# Editing a minibinder against an AsnC family transcriptional regulator

The target is an AsnC family transcriptional regulator from Tateyamaria, possibly a single domain of the full protein.

Target sequence: MTTCVFIQIRCRPGSTYKVAEEIALREIHSELYSTSGDYDLLMKVYIPEGQDVGKYINDELLDIQGIERSLTTMTFKVF

The binder is a minibinder of 91 residues.

Starting sequence: GELVERVVDEGAGIEVEVRAKRRGDRVRTNTVVMRPGKEPVFASRLIEPDDQVALDQIADFHIAMAPDAAPPIREARRRLRRIVQAVAAAQ

Backbone model:
């Protein structure tokens, strides 16, 4: 069973599109959107079975320049 | 692989770019709206090639975020549909 998570990403001012392009290049996401408010991007990711969610996401984002913070929201059921 | 279409509203300086590439049974779509003095509005979705609801949702998202770009976004939706179908048909 794959786990669906949402990641909100806050970017350094002026860097949001560069971060979005890098995420799109890596293709770890199912969905990625620009957002308004305290965060700049919302990413949806399906985590492969057997993977540690926190490690998987951290490893994918670790070397992307321009990310100030991220917040991962776990889900437990897809309707 | 990847097909790209651009819609430009030269009077307003607005550019909408849509991209599609095949990923197995699905299609990766990347869409961006660029306006002078504004941050780009971006969406990237992995969709089924015949998912008309997803295409409408992508356009509605961009229009909600950038309502002044609605006309070029509507044209870009038509072009996105075309390139999604084209990449899905390729081997």
């Amino acid at each position: 069973m794959t786990t669906c998570v949402f990641i909100q990403i806050r970017c350094r001012p002026g860097s949001t599109y560069k971060v979005a392009e890098e995420i799109a290049l890596r293709e770890i996401h199912s969905e990625l959107y620009s957002t308004s408010g305290d965060y700049d991007l919302l990413m949806k990711v399906y985590i492969p079975e057997g993977q540690d969610v926190g490690k998987y996401i951290n490893d994918e984002l670790l070397d992307i320049q321009g990310i100030e913070r991220s917040l991962t929201t776990m889900t437990f059921k897809v309707f | 692989g990847e097909l790209v279409e651009r819609v430009v509203d030269e009077g307003a300086g607005i550019e909408v770019e849509v991209r599609a590439k095949r990923r197995g049974d699905r299609v990766r779509t990347n869409t961006v709206v660029m306006r002078p003095g504004k941050e780009p509005v971006f969406a990237s979705r992995l969709i089924e090639p015949d998912d008309q609801v997803a295409l409408d949702q992508i356009a509605d998202f961009h229009i909600a975020m950038a309502p002044d770009a609605a006309p070029p976004i509507r044209e870009a939706r038509r072009r996105l549909r075309r390139i999604v179908q084209a990449v899905a048909a390729a081997q």

The site centres on a target strand, S30 to S34, flanked by a helix carrying target Y17 and a loop carrying target E27 and H29. The binder's fourth strand pairs with the target strand through backbone hydrogen bonds from F42, S44 and L46. Binder R23 and R28 reach the loop, while F61 and M65, on the binder's first helix, rest against target Y33 to T35.

The structures and effects described here are computed predictions, unverified by measurement. Each mutant is compared with the baseline, the best design up to that point. Residues belong to the binder unless labelled as the target's.

## K38R, F42W and A43V

Binding to the target after K38R, F42W and A43V is predicted to improve. On the fourth strand, F42 lies against target Y17, A20 and L32. The larger tryptophan gives up target L32 but extends along the target helix to E21 and A24, preserving the backbone bonds to target S34. V43 meets target Y33 as alanine does, and loop position 38 makes no lasting contact in either form.

Elsewhere, R19 forms a salt bridge with target E21, R28 forms one with target E27, and the P40 backbone bonds to target S34, although L46 loses its backbone pairing. Fuller coverage of the helix may explain the gain, but no edit is tested alone. All three enter the baseline.

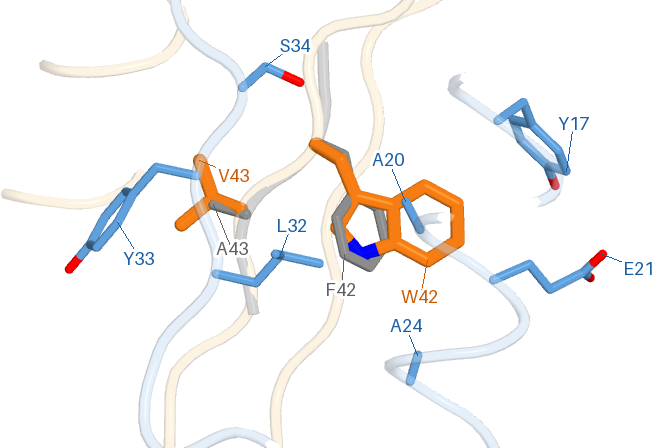
F42W and A43V beside target Y17, A20, E21, A24 and Y33, with old side chains gray, new ones orange and target residues blue. Throughout, dashed lines are the polar contacts of just the one model drawn; only those that persist from model to model count as bonds in the text.

## E39D, P40L and R45K

The predicted effect of E39D, P40L and R45K on binding is negative. In the loop, the shorter D39 loses the hydrogen bond to target T16, while L40 touches target T16 and Y17 but lacks proline's backbone bond to target S34. On the fourth strand, K45 keeps arginine's contact with target E31 but leaves target Y33. Any of these losses could contribute, and the baseline stands.

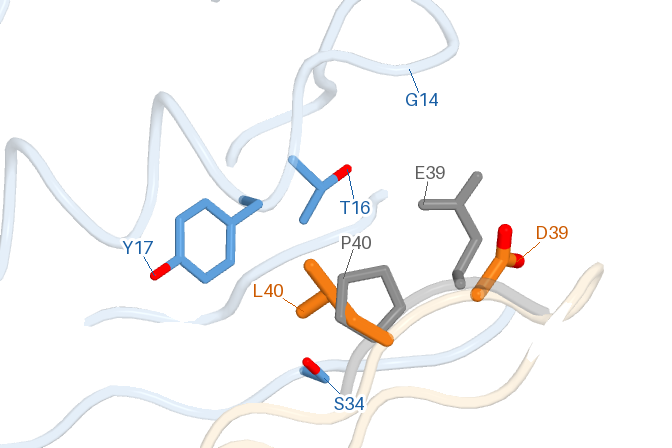
P40L and E39D near target T16, Y17 and S34.

## V43T

The V43T substitution reduces modelled affinity for the target. Threonine is close to valine in shape and still sits against target Y33, but it replaces a methyl group with a hydroxyl. The aromatic ring probably prefers a nonpolar neighbour, so V43 stays.

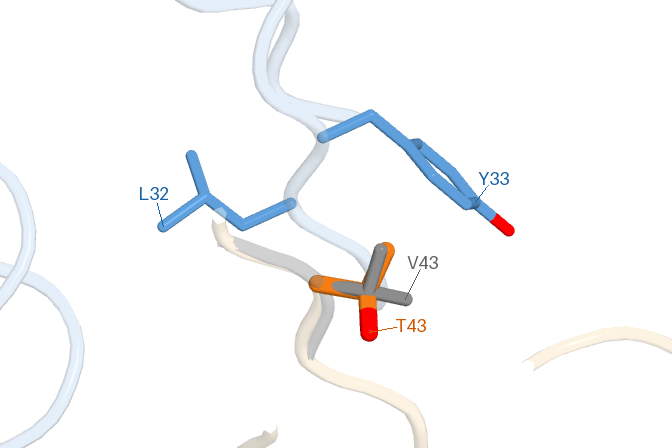
V43T beside target L32 and Y33.

## E17L, P40V and V41R

Together, the E17L, P40V and V41R mutations compromise predicted affinity. E17, on the second strand, only grazes target Y17, and leucine has no stable contact. V40 touches target T16 and Y17 but loses the backbone bond to target S34, while R41 keeps valine's contact with that serine. The R19 salt bridge also disappears. Both replacements of P40 lose the same bond, suggesting that proline's rigid ring shapes the loop, though neither is tested alone. The edits are dropped.

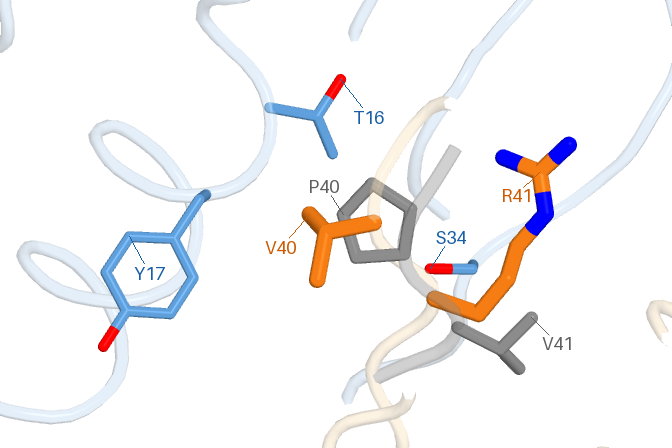
P40V and V41R with target T16, Y17 and S34.

## V43E

Binding after V43E is predicted to be greatly reduced. Glutamate still lies against target Y33, but R19 loses its salt bridge, P40 its backbone bond and R45 its packing against target E31. A new hydrogen bond from E39 to the backbone of target G14 does not compensate. Partly burying a charge usually costs more than burying a hydroxyl, which may explain why glutamate fares worse than threonine. Valine remains.

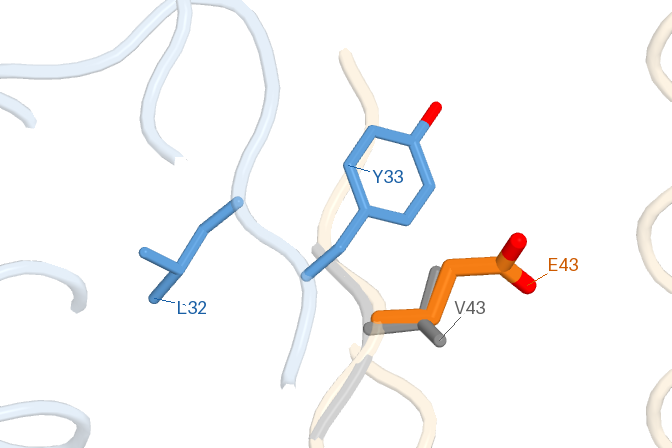
V43E next to target L32 and Y33.

## S44D, R45I and L46R

The computed effect of S44D, R45I and L46R on binding is strongly negative. Along the baseline's fourth strand, S44 hydrogen bonds to target H29 and pairs with target L32, R45 lies across target E31 and Y33, and L46 brushes target S30. The mutant cannot be placed reliably on the target, so its contacts offer no explanation. Disturbed strand pairing is one possibility. None of the edits is kept.

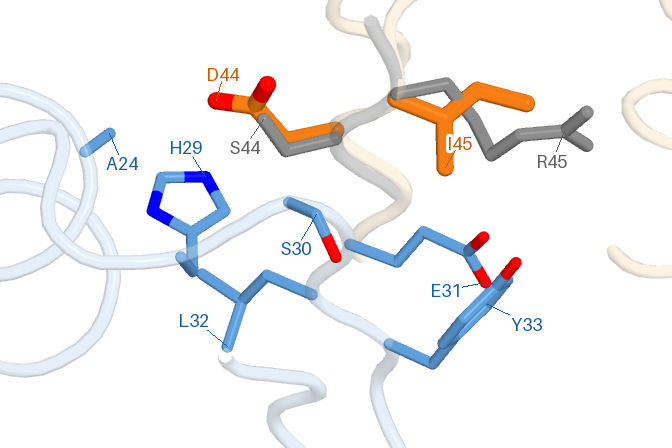
S44D and R45I alongside target H29 to Y33.

## R19N

The R19N substitution is expected to reduce affinity. From the second strand, arginine hydrogen bonds to target Y17 and forms a salt bridge with target E21. Asparagine does neither, probably because it lacks both the reach and the charge. The baseline retains R19.

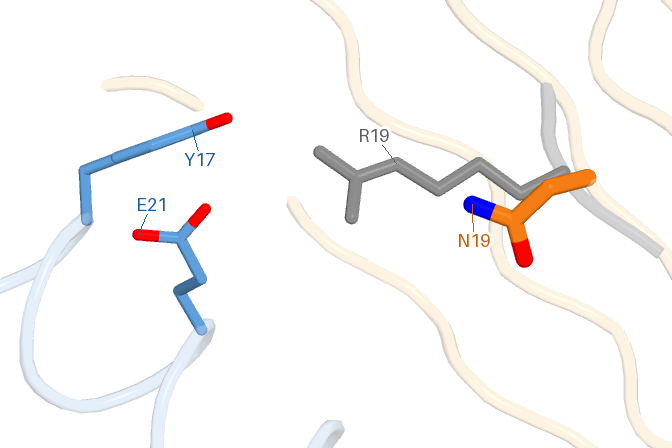
R19N with target Y17 and E21.

## E39K

The E39K mutation boosts predicted affinity. This loop residue trades a hydrogen bond with target T16 for a salt bridge with target D40. Reversing the charge plausibly helps by placing a positive group near an acidic part of the target. With no accompanying edit, the gain belongs to K39, which joins the baseline.

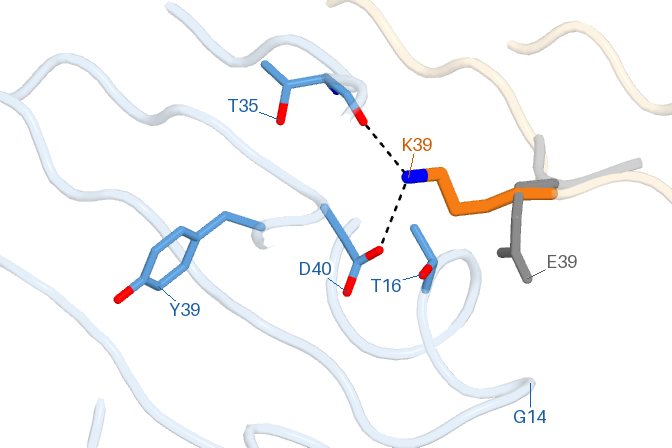
E39K near target T16 and D40.

## E17N, R19N and K39R

Modelled binding after E17N, R19N and K39R is reduced. R39 preserves the salt bridge with target D40, but neither asparagine on the second strand holds a contact, so R19's links to target Y17 and E21 are gone. Because R19N is unfavorable alone, it may account for the decline, leaving the merit of R39 unresolved. The baseline is unchanged.

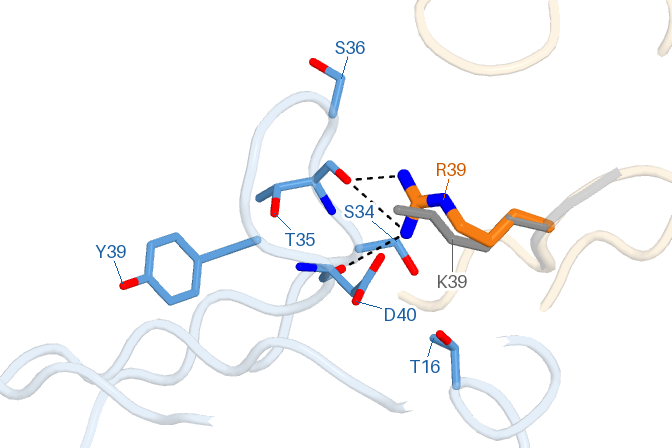
K39R among target T16, S36 and D40.

## K39E and S44G

The effect of K39E and S44G on binding is predicted to be strongly negative. Restoring glutamate removes the salt bridge with target D40. Glycine keeps the backbone pairing with target L32 but loses serine's hydrogen bond to target H29, and its flexibility may loosen the strand. N30 picks up a bond to that histidine, while R28 loses its bond to target S30. K39E undoes an earlier gain, but the share due to S44G is uncertain. Both are discarded.

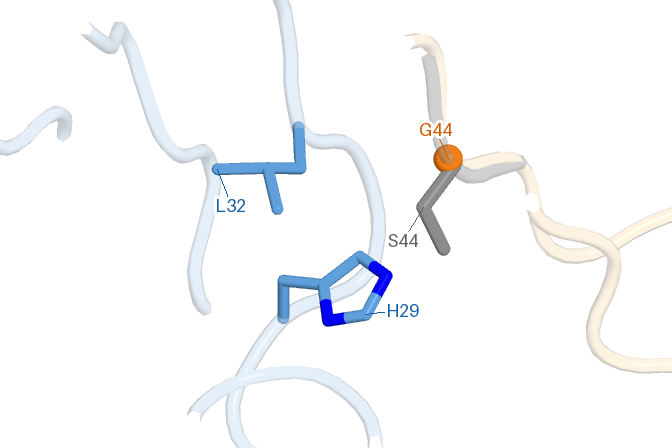
S44G beside target H29 and L32.

## K21T, R28Q and L46I

The K21T, R28Q and L46I substitutions sharply reduce computed affinity. In the baseline, K21 on the second strand has no persistent contact and L46 only skims target S30. R28, on the third strand, forms a salt bridge with target E27 and bonds to the backbone of target H29 and S30. Its replacement is therefore the likeliest cause, but the mutant has no dependable bound arrangement to confirm this. The baseline stands.

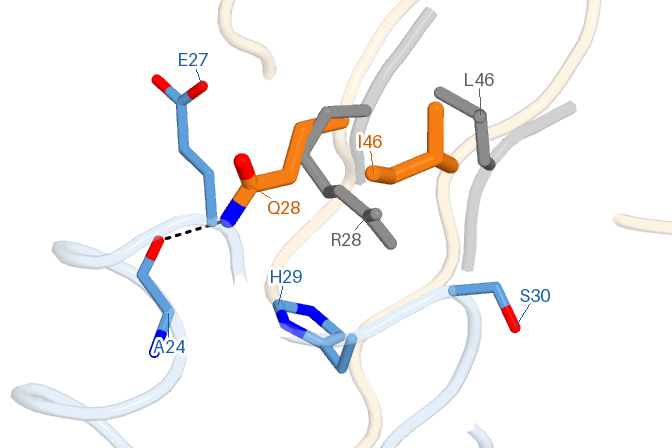
R28Q and L46I near target E27, H29 and S30.

## S44V and F61M

The S44V and F61M mutations severely compromise predicted affinity. V44 keeps the strand pairing and touches target H29 and L32, but has no hydroxyl to bond with the histidine. M61 meets target Y33 as phenylalanine does. R19 and R28 both lose their salt bridges. The result again suggests a role for the S44 hydroxyl, although removing the ring at 61 may also matter. Neither edit is retained.

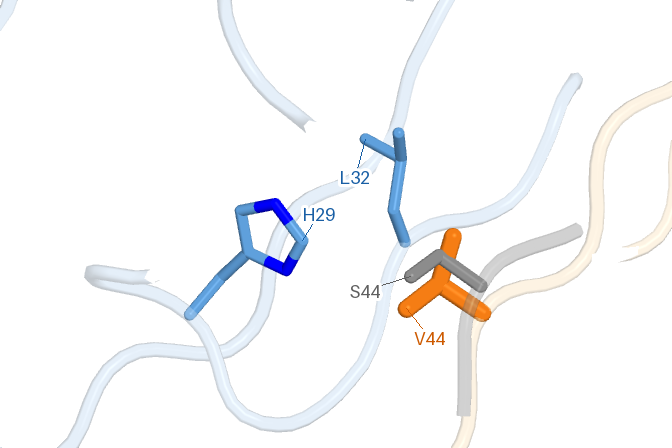
S44V with target H29 and L32.

## V33A and F61H

Binding after V33A and F61H is expected to improve. Histidine retains the ring contact with target Y33 and adds a hydrogen bond to the backbone of target S34, which phenylalanine's side chain cannot make. Binder position 33, on the third strand, has no stable contact before or after. M65 gains contact with target S36, while R19 loses its salt bridge. The new hydrogen bond is a plausible cause, though V33A could act indirectly. Both edits enter the baseline.

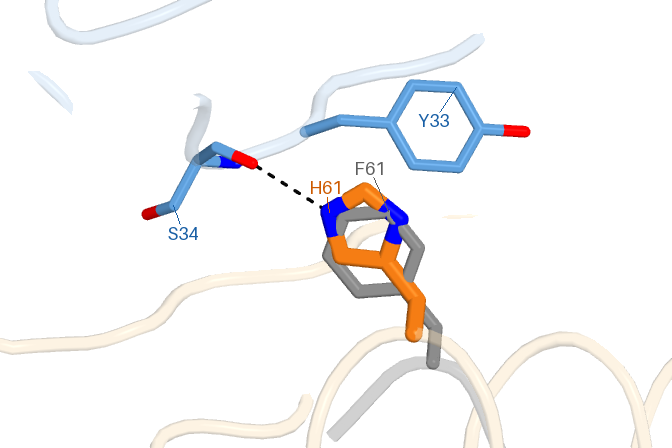
F61H beside target Y33 and S34.

## V43I and H61Y

The modelled effect of V43I and H61Y on binding is roughly neutral. Isoleucine remains a nonpolar partner for target Y33, and tyrosine reproduces histidine's ring contact and its bond to target S34. R19 regains its salt bridge as M65 leaves target S36. Similar chemistry seems to give a similar result, and the baseline keeps V43 and H61.

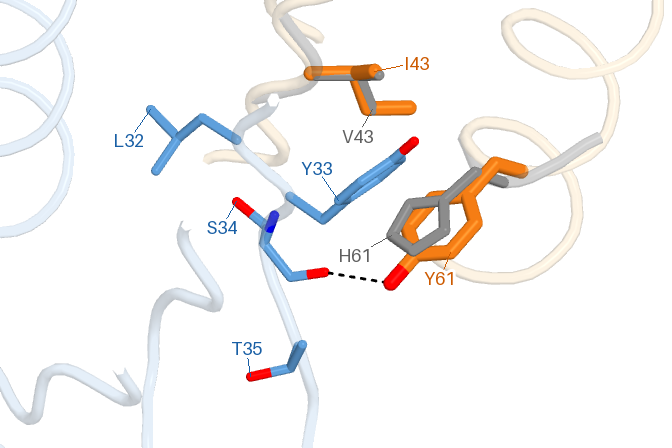
H61Y and V43I alongside target L32 to T35.

## R28D and R45F

The R28D and R45F substitutions greatly reduce predicted affinity. Aspartate puts a negative charge where arginine pairs with target E27, and phenylalanine replaces a flexible, positive side chain lying over target E31 and Y33. Charge mismatch is a reasonable inference, but the mutant's position on the target is too uncertain to show it. Both arginines stay.

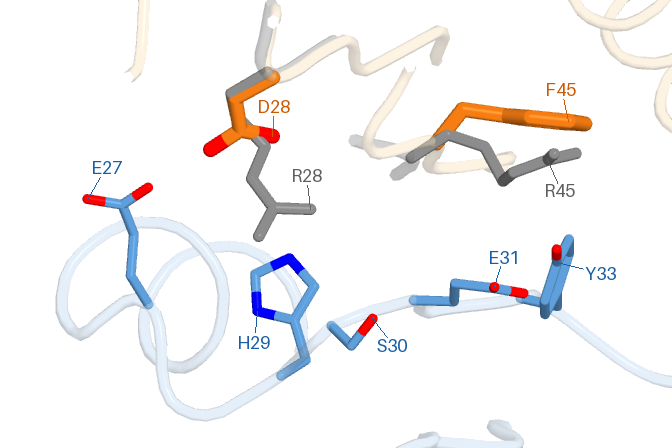
R28D and R45F, with the mutant overlaid on the baseline's pose, near target E27, H29, E31 and Y33.

## R28A

The R28A mutation severely compromises computed affinity. Alanine loses all of arginine's interactions with target E27, H29 and S30. K21 forms its own salt bridge with target E27 without rescuing the design, which suggests that arginine's hydrogen bonds and packing matter beyond its charge. R28 is retained.

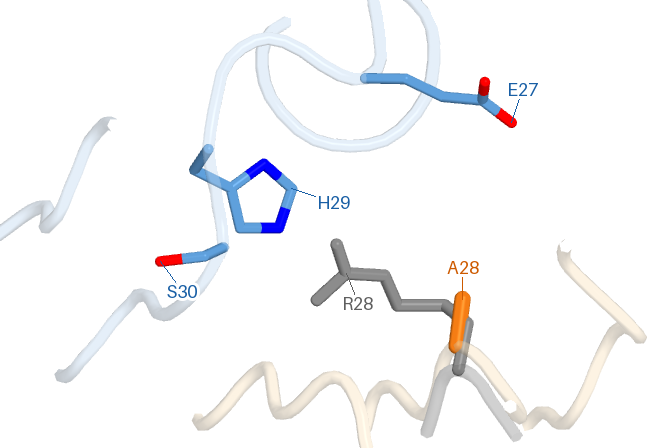
R28A with target E27, H29 and S30.

## The resulting design

The best design carries V33A, K38R, E39K, F42W, A43V and F61H. It is predicted to bind far better than the starting design, and its interface is modelled with confidence.

Final sequence: GELVERVVDEGAGIEVEVRAKRRGDRVRTNTVAMRPGRKPVWVSRLIEPDDQVALDQIADHHIAMAPDAAPPIREARRRLRRIVQAVAAAQ

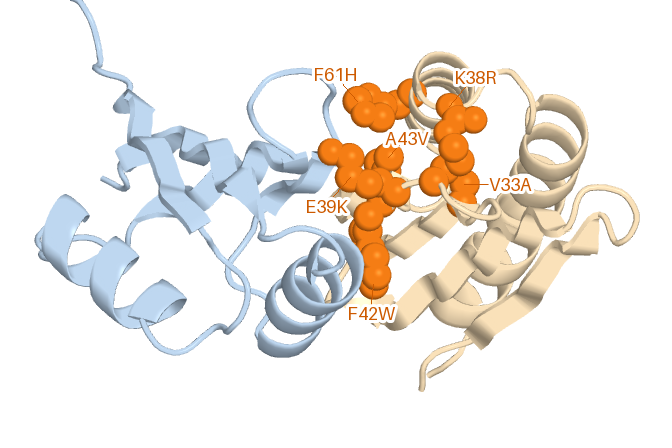
The whole final complex, with the target pale blue, the binder pale orange and side chains that differ from the start as orange spheres.

## What this target wants from a binder

The predictions favor a strand paired with target L32 and S34. The best design equips it with a large aromatic at 42 against the target helix, a nonpolar side chain at 43 against target Y33, and a small hydrogen bonding residue at 44 for target H29. It also has proline at 40, arginine at 45 and a ring capable of hydrogen bonding at 61. Of these preferences, only that at 43 rests on single edits.

Around the strand, the predictions favor long, positive side chains: R28 for target E27 and the nearby backbone, K39 for target D40, and R19 near the target helix, although its salt bridge comes and goes. They disfavor shortening R28 or R19, an acidic residue at 39, and a polar or charged residue at 43. Every combination that replaces P40, S44 or R45 also lowers predicted binding.